Researcher: The target is a RelE/StbE family mRNA interferase toxin of a type II toxin-antitoxin system, from Candidatus Collierbacteria: MKITLSSKAERQYKSLGKAVQIITTKRIRDLGNGERIQEKKLSGYKDIFRTRVGDYRLVYKKTSTEVFIVLIGHRREIYRLLKDLF

The starting antibody Fv, numbered sequentially along each chain, is: VH: EVQLQQSGPELVKPGASVKMSCKASGYIGDLDLFNWVKQSHGKSLEWIGRIVLGLGTPFYNQKFKGKATLTVDKSSRTAHMELRSLTSADSALYFCVRATPDKQGAFDYWGQGTTVTVSS VL: DILLTQSPAILSVSPGERVSFSCRASQSVSSYLHWYQQRTNGSPRLVIKYASTLESGIPSRFSGSGSGTDFTLSINSVESEDIADYYCQQGYSSRRTFGGGTKLEIK

The predicted pose of the binder on its target:
């Protein structure tokens, strides 16, 4: 599957500590390979999901051909962004 | 600087549908939101809904569910709104408006508006 | 939905006077309250964001204050170019809402 990051997610990724970046990179790679991960569907949306990376959240749109990484952020910081987007 | 260029005025008959467009130029992020706002007779402003450029999934004001359909074409940076089953109550000025996440829902750029006139 | 009540409906003042616009929310919107100016035949434009932050390009005679439920937009010394309708809008809720507007007239 094709993987893309939003401009916001790219900046968020670069701001992560190295240990979190490594785990996040693996999770994104697993999504792109079509591997099953623990994920929760965002209420009211058929193709928007979130998954945990420690205290961080990875929010993405997943279709049969594409994974679009929307947001990467600490659970407390991402709450308000989710309210603005969803 | 962002500019939102909306399609021209529409004169339509009751019962018809209309589809208007809003093209963004300048820098616009893939999580920026196209919002639509109705203004009746140059007075009250009503928020219709929004769609995120990079996601394509809309969120509607309940009052406009079934009336409005929002879509977006990411590659052309163009949002569309279709209004169906038009009545005289739909005659209004419709604005396309930009918001960005983490700006607490402020609408920083407004299109020039598209006038819809429903005449019998 | 969060109801925003603007008062009065019409403000009529002389040039050079200070004027204040009121916006009251039916529940707290924190500081996520924004103000717009709409001149005759124009599109709304953002004047004040986050209750009190002046938008770039807006004259310094404009100011905003308040938080929670009670908000004020002020013009220190009204000029003729300030003749317009003014709207508040909350961005706290996912379902954005606007106030009914206040018209500013010059006597």
């Amino acid at each position: 599957m094709k993987i893309t990051l939003s401009s916001k997610a790219e900046r968020q990724y670069k701001s992560l500590g190295k240990a979190v970046q490594i785990i996040t990179t693996k999770r994104i790679r697993d999504l792109g390979n079509g591997e099953r991960i623990q994920e929760k569907k965002l209420s009211g949306y058929k193709d928007i999901f979130r998954t945990r990376v420690g205290d961080y959240r990875l929010v993405y749109k997943k279709t049969s051909t594409e994974v679009f990484i929307v947001l990467i952020g600490h659970r407390r910081e991402i709450y308000r962004l989710l309210k603005d987007l969803f | 600087e962002v500019q939102l260029q909306q399609s021209g005025p529409e004169l339509v008959k009751p019962g018809a549908s209309v589809k208007m467009s809003c093209k963004a130029s300048g820098y616009i992020g893939d999580l920026d939101l196209f919002n639509w706002v109705k203004q009746s007779h140059g007075k009250s402003l009503e928020w219709i809904g929004r769609i995120v450029l990079g996601l394509g999934t809309p969120f509607y004001n309940q009052k406009f569910k079934g009336k409005a359909t929002l879509t977006v074409d990411k590659s052309s940076r163009t949002a569309h709104m279709e209004l169906r089953s038009l009545t005289s109550a739909d005659s209004a000025l419709y604005f396309c408006v930009r918001a960005t996440p983490d700006k607490q829902g402020a609408f920083d750029y407004w299109g020039q508006g598209t006038t819809v006139t429903v005449s019998s | 939905d969060i109801l925003l009540t603007q008062s009065p409906a019409i403000l009529s003042v002389s040039p050079g006077e200070r004027v204040s616009f009121s916006c009251r929310a039916s529940q707290s919107v924190s500081s996520y309250l924004h103000w717009y100016q709409q001149r005759t035949n124009g599109s709304p434009r953002l004047v004040i964001k986050y209750a009190s932050t002046l938008e770039s390009g807006i004259p310094s005679r404009f100011s905003g204050s308040g938080s929670g439920t009670d908000f004020t937009l002020s013009i220190n010394s009204v000029e003729s170019e300030d003749i317009a309708d003014y709207y508040c809008q909350q961005g706290y809720s996912s379902r954005r809402t606007f106030g009914g507007g206040t018209k500013l007239e010059i006597k």

Modeller: All structures and binding effects here are computed, and would need experiments to confirm them.

Researcher: The first trial is VH D30G + VL S94G. Keep or toss, binding-wise?

Modeller: Toss; predicted binding is far worse than the starting baseline. VH Asp30 rests against target Ser6 and hydrogen-bonds to the target's Ser7 backbone, while VL Ser94 bonds to its Lys83 backbone. The variant has no reliable pose. Glycines remove both side chains and may loosen the loops, but the two effects cannot be separated.

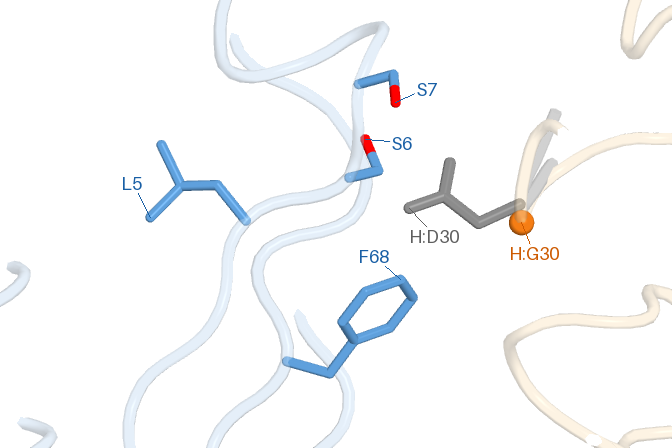
VH D30G overlaid on the baseline pose near target Ser6 and Ser7, with the old side chain gray, the new orange and target residues blue. Here and below, any dashes link polar atoms that lie close in one sampled model; only those that persist from model to model count as bonds in the text.

Researcher: Is the VH L55Y + VH F59I version a better binder than the baseline?

Modeller: No, it is predicted to be much poorer. VH Leu55 nestles among target Lys61, Phe68, Val70 and Phe86, its backbone hydrogen-bonding to that lysine. VH Phe59 only grazes target Tyr45. Tyrosine may be too bulky for the leucine's site, though the variant's placement is uncertain and either swap could contribute.

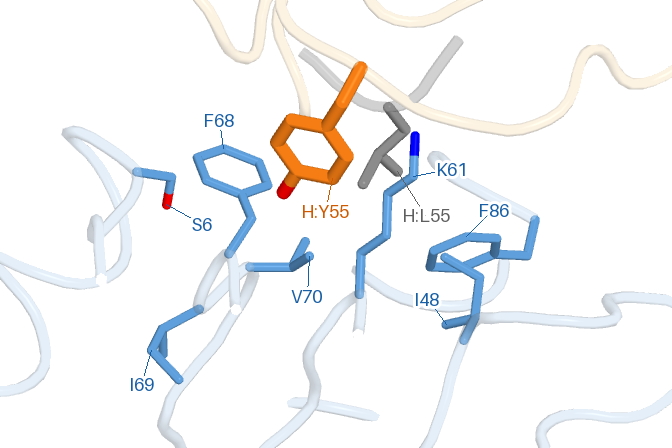
VH L55Y overlaid on the baseline pose among target Lys61, Phe68, Val70 and Phe86.

Researcher: State whether VH R50E is favourable or unfavourable for binding.

Modeller: Strongly unfavourable, as modelled. VH Arg50 lies against target Phe86 and hydrogen-bonds to its backbone. Glutamate is shorter, oppositely charged and unable to donate that bond, which may be why no convincing complex emerges.

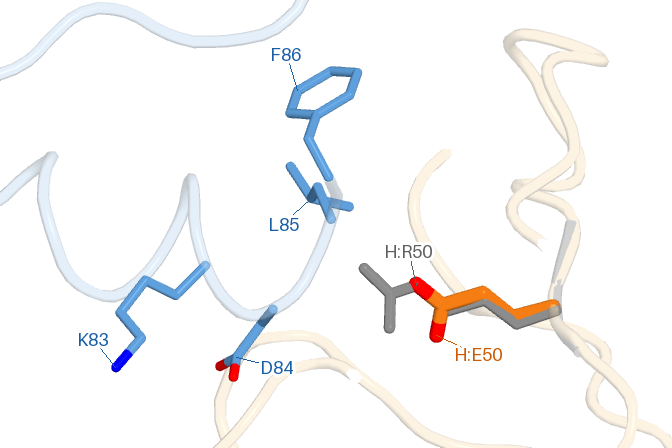
VH R50E overlaid on the baseline pose beside target Asp84 and Phe86.

Researcher: How does VH L31Y + VH L55F stack up against the baseline?

Modeller: Far behind it in predicted binding. VH Leu31 contacts target Ser6, Lys8, Val70 and Leu85, sharing the valine with VH Leu55. Rigid aromatic rings may fit this largely hydrophobic patch less well than branched leucines, but there is no dependable structure to check.

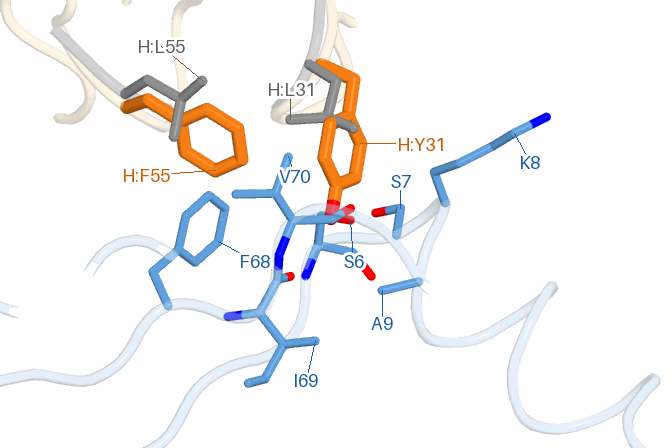
VH L31Y + VH L55F overlaid on the baseline pose near target Ser6, Lys8, Phe68 and Val70.

Researcher: Does VH K103Y strengthen or weaken the complex?

Modeller: It weakens it, in the prediction. VH Lys103 only brushes target Asp84, and the tyrosine variant cannot be placed with confidence. Losing a positive charge near that aspartate might matter, but direct contacts explain little.

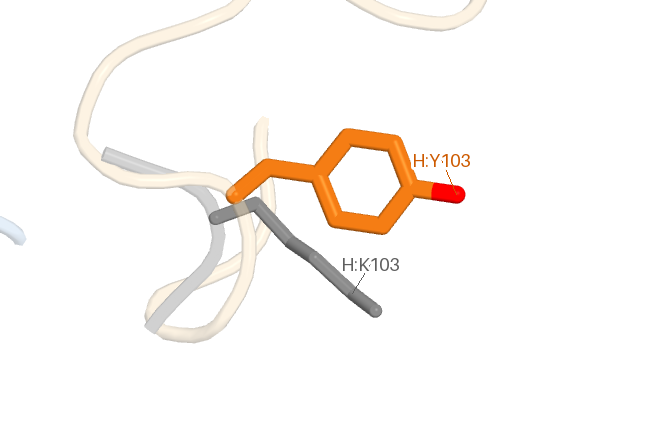
VH K103Y, with no target residue close enough to draw.

Researcher: VH L55Q + VH P101D: keep or toss?

Modeller: Toss; computed binding worsens sharply, and the pose is unresolved. VH Leu55 occupies a mostly nonpolar site, and VH Pro101 leans on target Leu85. Both swaps put polar groups against hydrophobic surface, and the aspartate could also repel target Asp84. Either might be responsible.

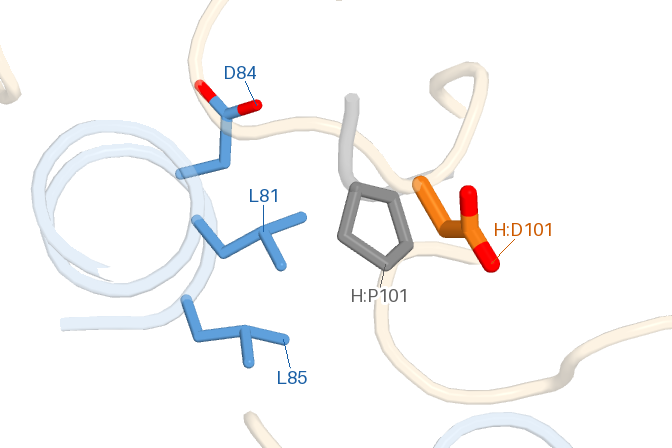
VH P101D overlaid on the baseline pose near target Leu81, Asp84 and Leu85.

Researcher: Does VH R50M + VH P101V make a better binder than the baseline?

Modeller: No, a much poorer one is expected, with no trustworthy pose. Methionine cannot reproduce the hydrogen bond from VH Arg50 to the backbone of target Phe86. Valine keeps VH position 101 nonpolar beside target Leu85. Given VH R50E, losing the arginine is a plausible cause, though this pair does not isolate it.

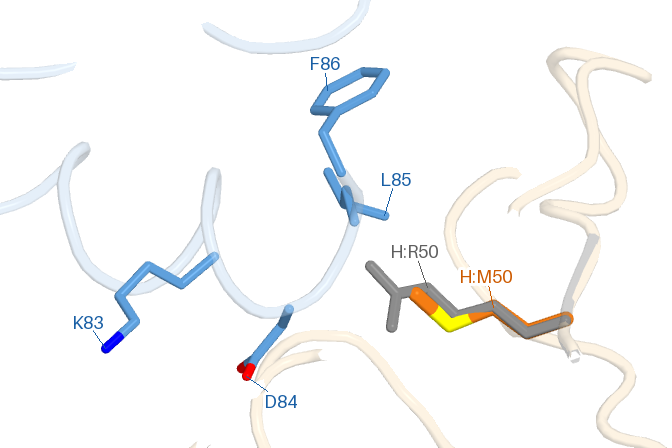
VH R50M overlaid on the baseline pose beside target Lys83, Asp84 and Phe86.

Researcher: Is VH L31W favourable or unfavourable?

Modeller: Very unfavourable for predicted binding. VH Leu31 fits against target Val70 and Leu85, whereas tryptophan yields no settled arrangement. The site probably lacks room for a large ring, consistent with the earlier pair containing VH L31Y.

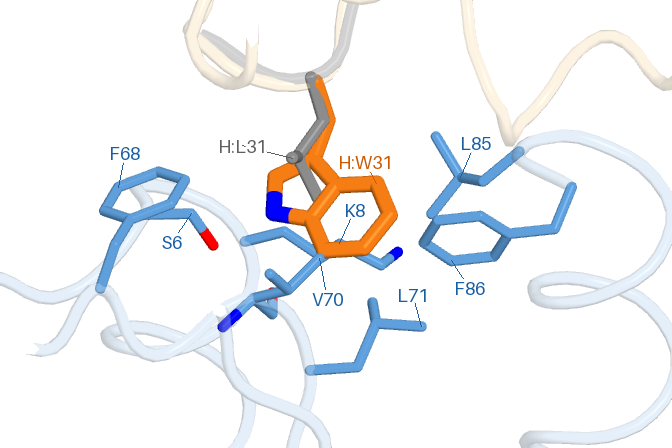
VH L31W overlaid on the baseline pose near target Ser6, Val70 and Leu85.

Researcher: How does VH G105L compare with the baseline on binding?

Modeller: Roughly level in the prediction, so glycine stays. VH Gly105 hardly reaches target Asp84, while leucine rests against it. VH Tyr27 gains a hydrogen bond to target Ser7, and VH Asp102 a salt bridge to target Arg11. However, packing is lost between VH Leu55 and target Lys61, and between VH Pro101 and target Leu85. The changes may cancel.

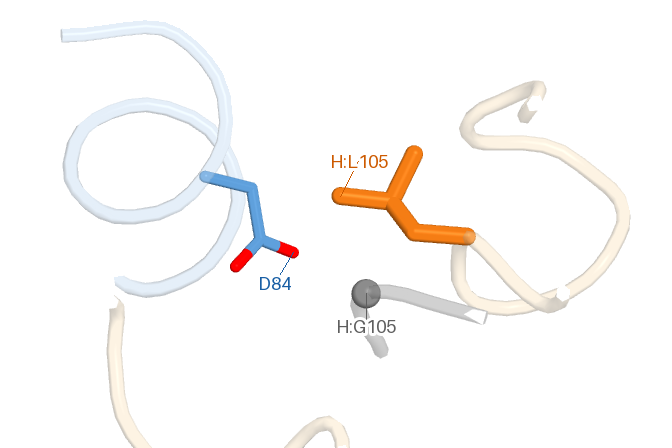
VH G105L beside target Asp84.

Researcher: Does VH G54A strengthen or weaken the complex?

Modeller: It greatly strengthens the modelled complex and becomes the baseline. VH Gly54 only skims target Phe68, whereas alanine packs against it. The added methyl probably fills a small hydrophobic gap, and may also steady CDR-H2, since alanine permits fewer backbone conformations.

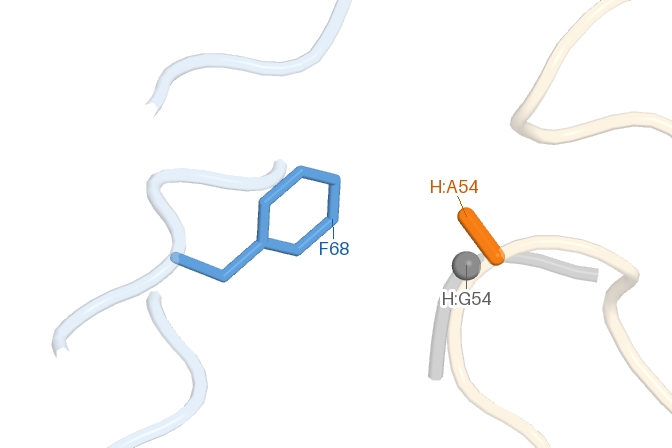
VH G54A beside target Phe68.

Researcher: On that baseline, VH L33Y: keep or toss?

Modeller: Toss; predicted binding falls steeply. VH Leu33 helps enclose target Leu85, together with VH Leu31, Val52 and Pro101. The tyrosine's contacts are uncertain, but its longer ring and polar hydroxyl may disrupt that nonpolar cluster.

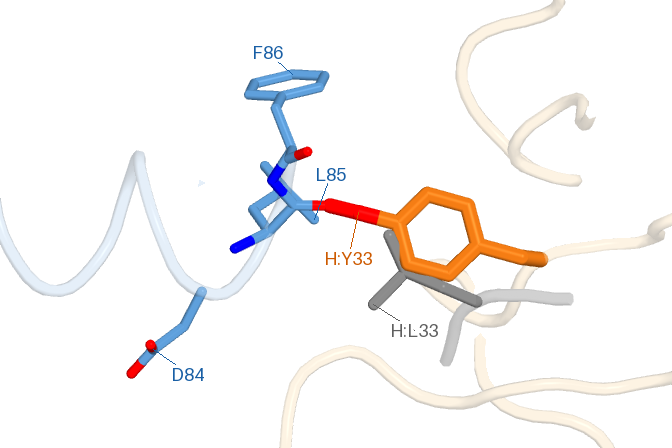
VH L33Y near target Asp84, Leu85 and Phe86.

Researcher: Is the VH D102V version a better binder than the baseline?

Modeller: No, it is computed to be far poorer. VH Asp102 forms a salt bridge with target Lys8, touches target Leu81 and hydrogen-bonds through its backbone to target Asp84. Valine gives no clear binding mode. It cannot pair with the lysine's charge, which is probably the main loss.

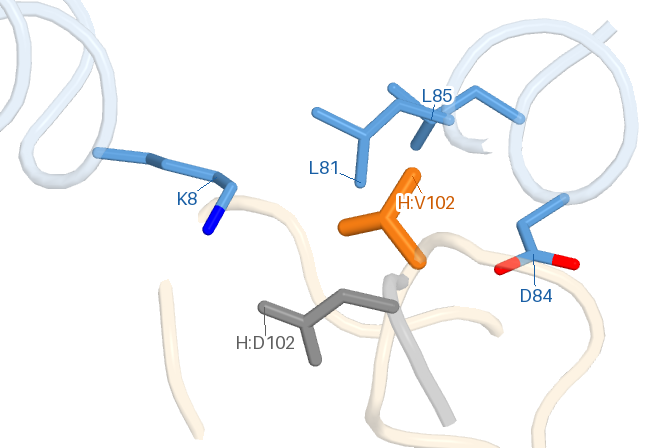
VH D102V overlaid on the baseline pose near target Lys8, Leu81 and Asp84.

Researcher: State whether VH F59I + VL R96W is favourable or unfavourable.

Modeller: Highly unfavourable, by prediction. VL Arg96 forms a salt bridge with target Asp84, which tryptophan scarcely contacts. VH Ile59 gains packing against target Phe86, and VH Arg50 gains packing and a hydrogen bond at target Asp84, while VH Leu55 loses packing against target Lys61. The missing salt bridge is the likeliest cause, though it is not isolated.

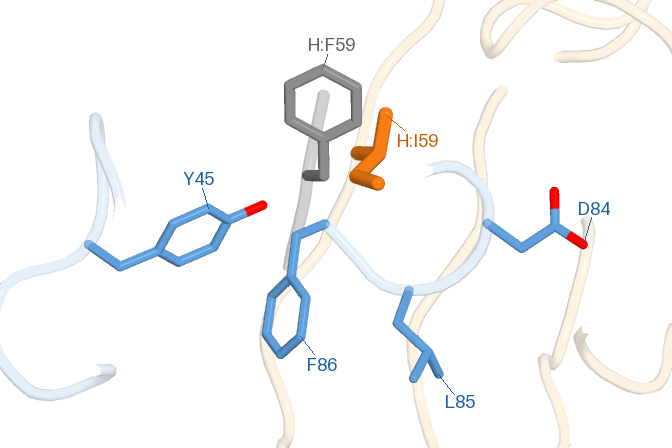
VH F59I near target Tyr45 and Phe86.

Researcher: How does VH D30S stack up against the baseline?

Modeller: Far behind on computed binding, with no credible pose. VH Asp30 sits against target Ser6 and bonds to the backbone of target Ser7. Serine can hydrogen-bond too, so aspartate's reach or charge seems to matter. That also fits the pair containing VH D30G.

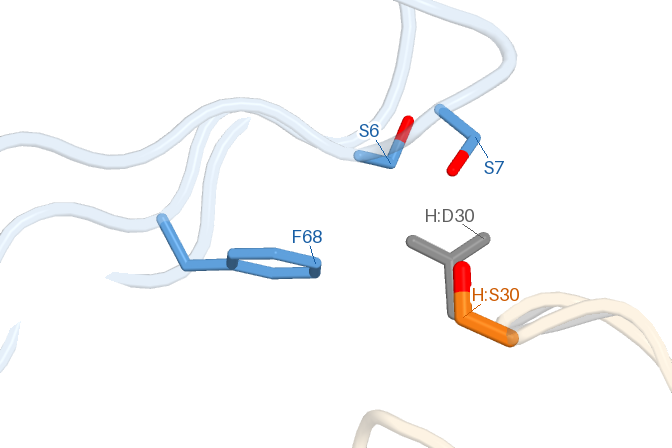
VH D30S overlaid on the baseline pose beside target Ser6 and Ser7.

Researcher: Does VH G105P strengthen or weaken the complex?

Modeller: It is predicted to weaken it severely. VH Gly105 makes only marginal contact with target Asp84, and the proline variant's position is unclear. Since leucine is tolerated here, size alone is an unlikely reason. Proline's constrained backbone and missing amide hydrogen may distort CDR-H3.

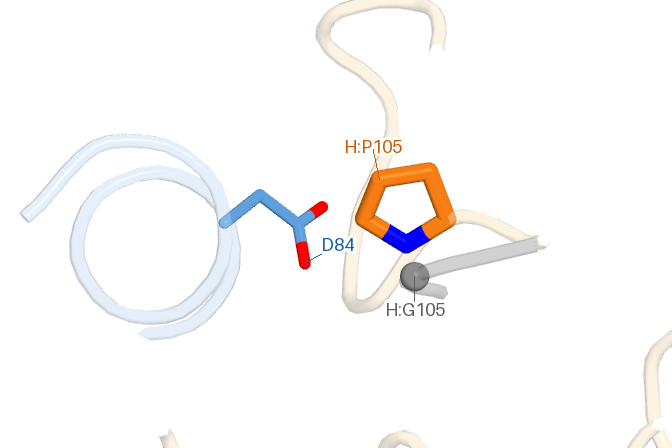
VH G105P overlaid on the baseline pose beside target Asp84.

Researcher: VH F59I + VH K103R: keep or toss?

Modeller: Toss; modelled binding worsens. VH Ile59 presses on target Tyr45 and Phe86, which phenylalanine only grazes. VH Arg103, like lysine, barely meets target Asp84, and VH Arg50 gains a hydrogen bond to that aspartate's backbone. These added contacts do not explain the decline.

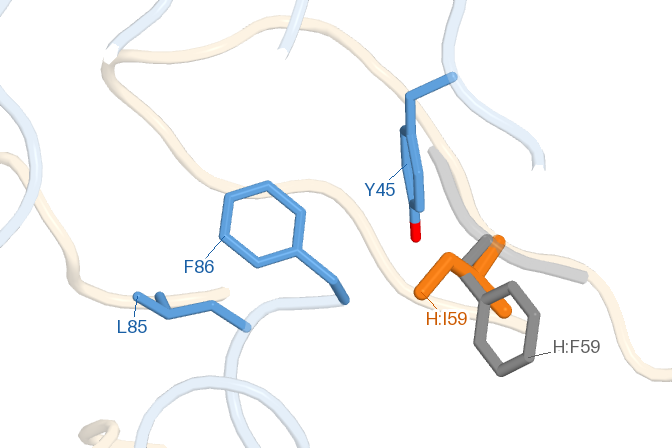
VH F59I near target Tyr45, Leu85 and Phe86.

Researcher: Is VH P58A + VH P101V a better binder than the baseline?

Modeller: Yes, it is predicted to bind better, and both swaps join the baseline. VH Pro101 packs against target Leu85, while valine also reaches target Lys8 and Leu81. VH position 58 stays at the fringe of target Tyr45. VH Arg50 gains a bond to the backbone of target Asp84, and VH Asp102 packs against target Lys8, though it nears the like charge of target Glu77.

Valine's broader packing is a plausible reason, but the alanine may contribute. VH P101V also appears in the poor pair with VH R50M, so a losing pair need not rule out both its swaps.

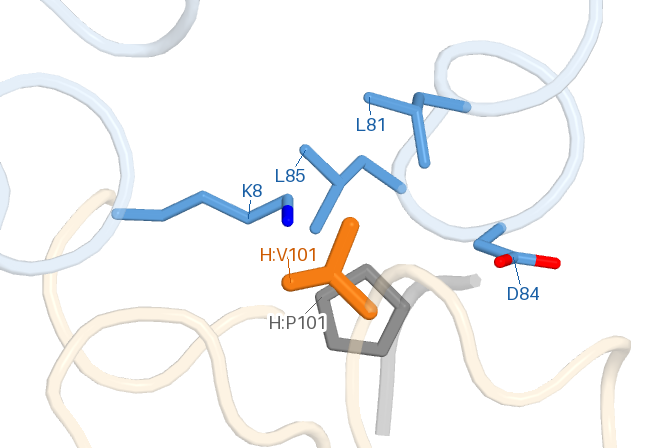
VH P101V among target Lys8, Leu81, Asp84 and Leu85.

Researcher: Is VH L55F + VL S94P favourable or unfavourable?

Modeller: Strongly unfavourable in the prediction. VH Phe55 retains the leucine's partners. VL Ser94 rests against target Lys83, whereas proline only brushes target Lys83 and Phe86. VH Asp102 loses its packing against target Lys8. VH Thr57 gains contact with target Phe86, and the backbones of VH Lys103 and Gln104 bond to target Asp84. These mixed changes do not account for so large a drop, and neither swap is isolated.

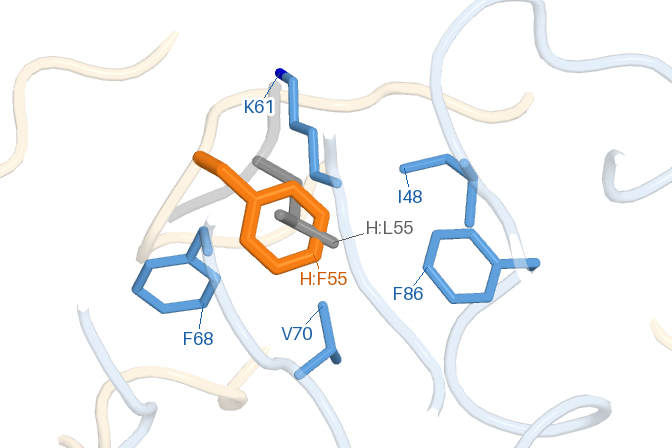
VH L55F among target Lys61, Phe68, Val70 and Phe86.

Researcher: Which design is best overall?

Modeller: The one carrying VH G54A + VH P58A + VH P101V. Its interface is confidently modelled, and its predicted binding is far better than the start's: VH: EVQLQQSGPELVKPGASVKMSCKASGYIGDLDLFNWVKQSHGKSLEWIGRIVLALGTAFYNQKFKGKATLTVDKSSRTAHMELRSLTSADSALYFCVRATVDKQGAFDYWGQGTTVTVSS VL: DILLTQSPAILSVSPGERVSFSCRASQSVSSYLHWYQQRTNGSPRLVIKYASTLESGIPSRFSGSGSGTDFTLSINSVESEDIADYYCQQGYSSRRTFGGGTKLEIK

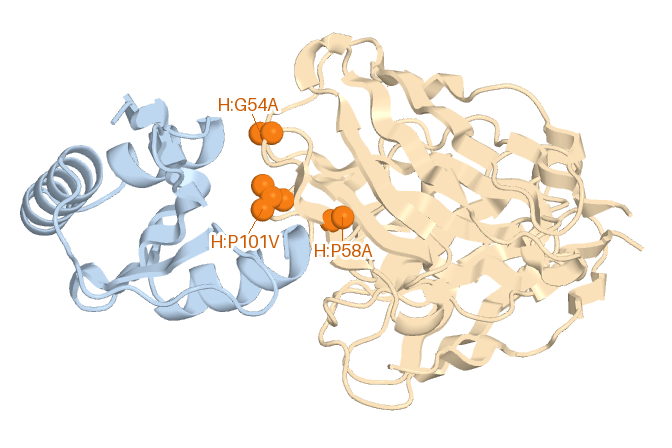
The whole final complex, with the target pale blue, the binder pale orange and the side chains of VH G54A + VH P58A + VH P101V as orange spheres.

Researcher: What does this target want from a binder?

Modeller: The predictions favour compact aliphatic side chains over the target's Phe68, Val70, Leu81, Leu85 and Phe86. That means leucines at VH 31, 33 and 55, alanine at VH 54, which gives the clearest gain, and valine at VH 101, supported only together with VH Ala58.

Around that patch, they favour keeping the polar anchors. VH Asp30 bonds to the backbone of target Ser7, and VH Arg50 to the backbone of target Lys83, Asp84 and Phe86. VH Asp102 pairs with target Lys8, and VL Arg96 with target Asp84.

They disfavour replacing those anchors, large aromatics at VH 31 or 33, tyrosine at VH 103 and proline at VH 105. Changes to VH Leu55, VH Phe59 and VL Ser94 also fare poorly, although, as with VL Arg96, that evidence comes only from paired swaps. Extra contacts alone do not ensure better predicted binding.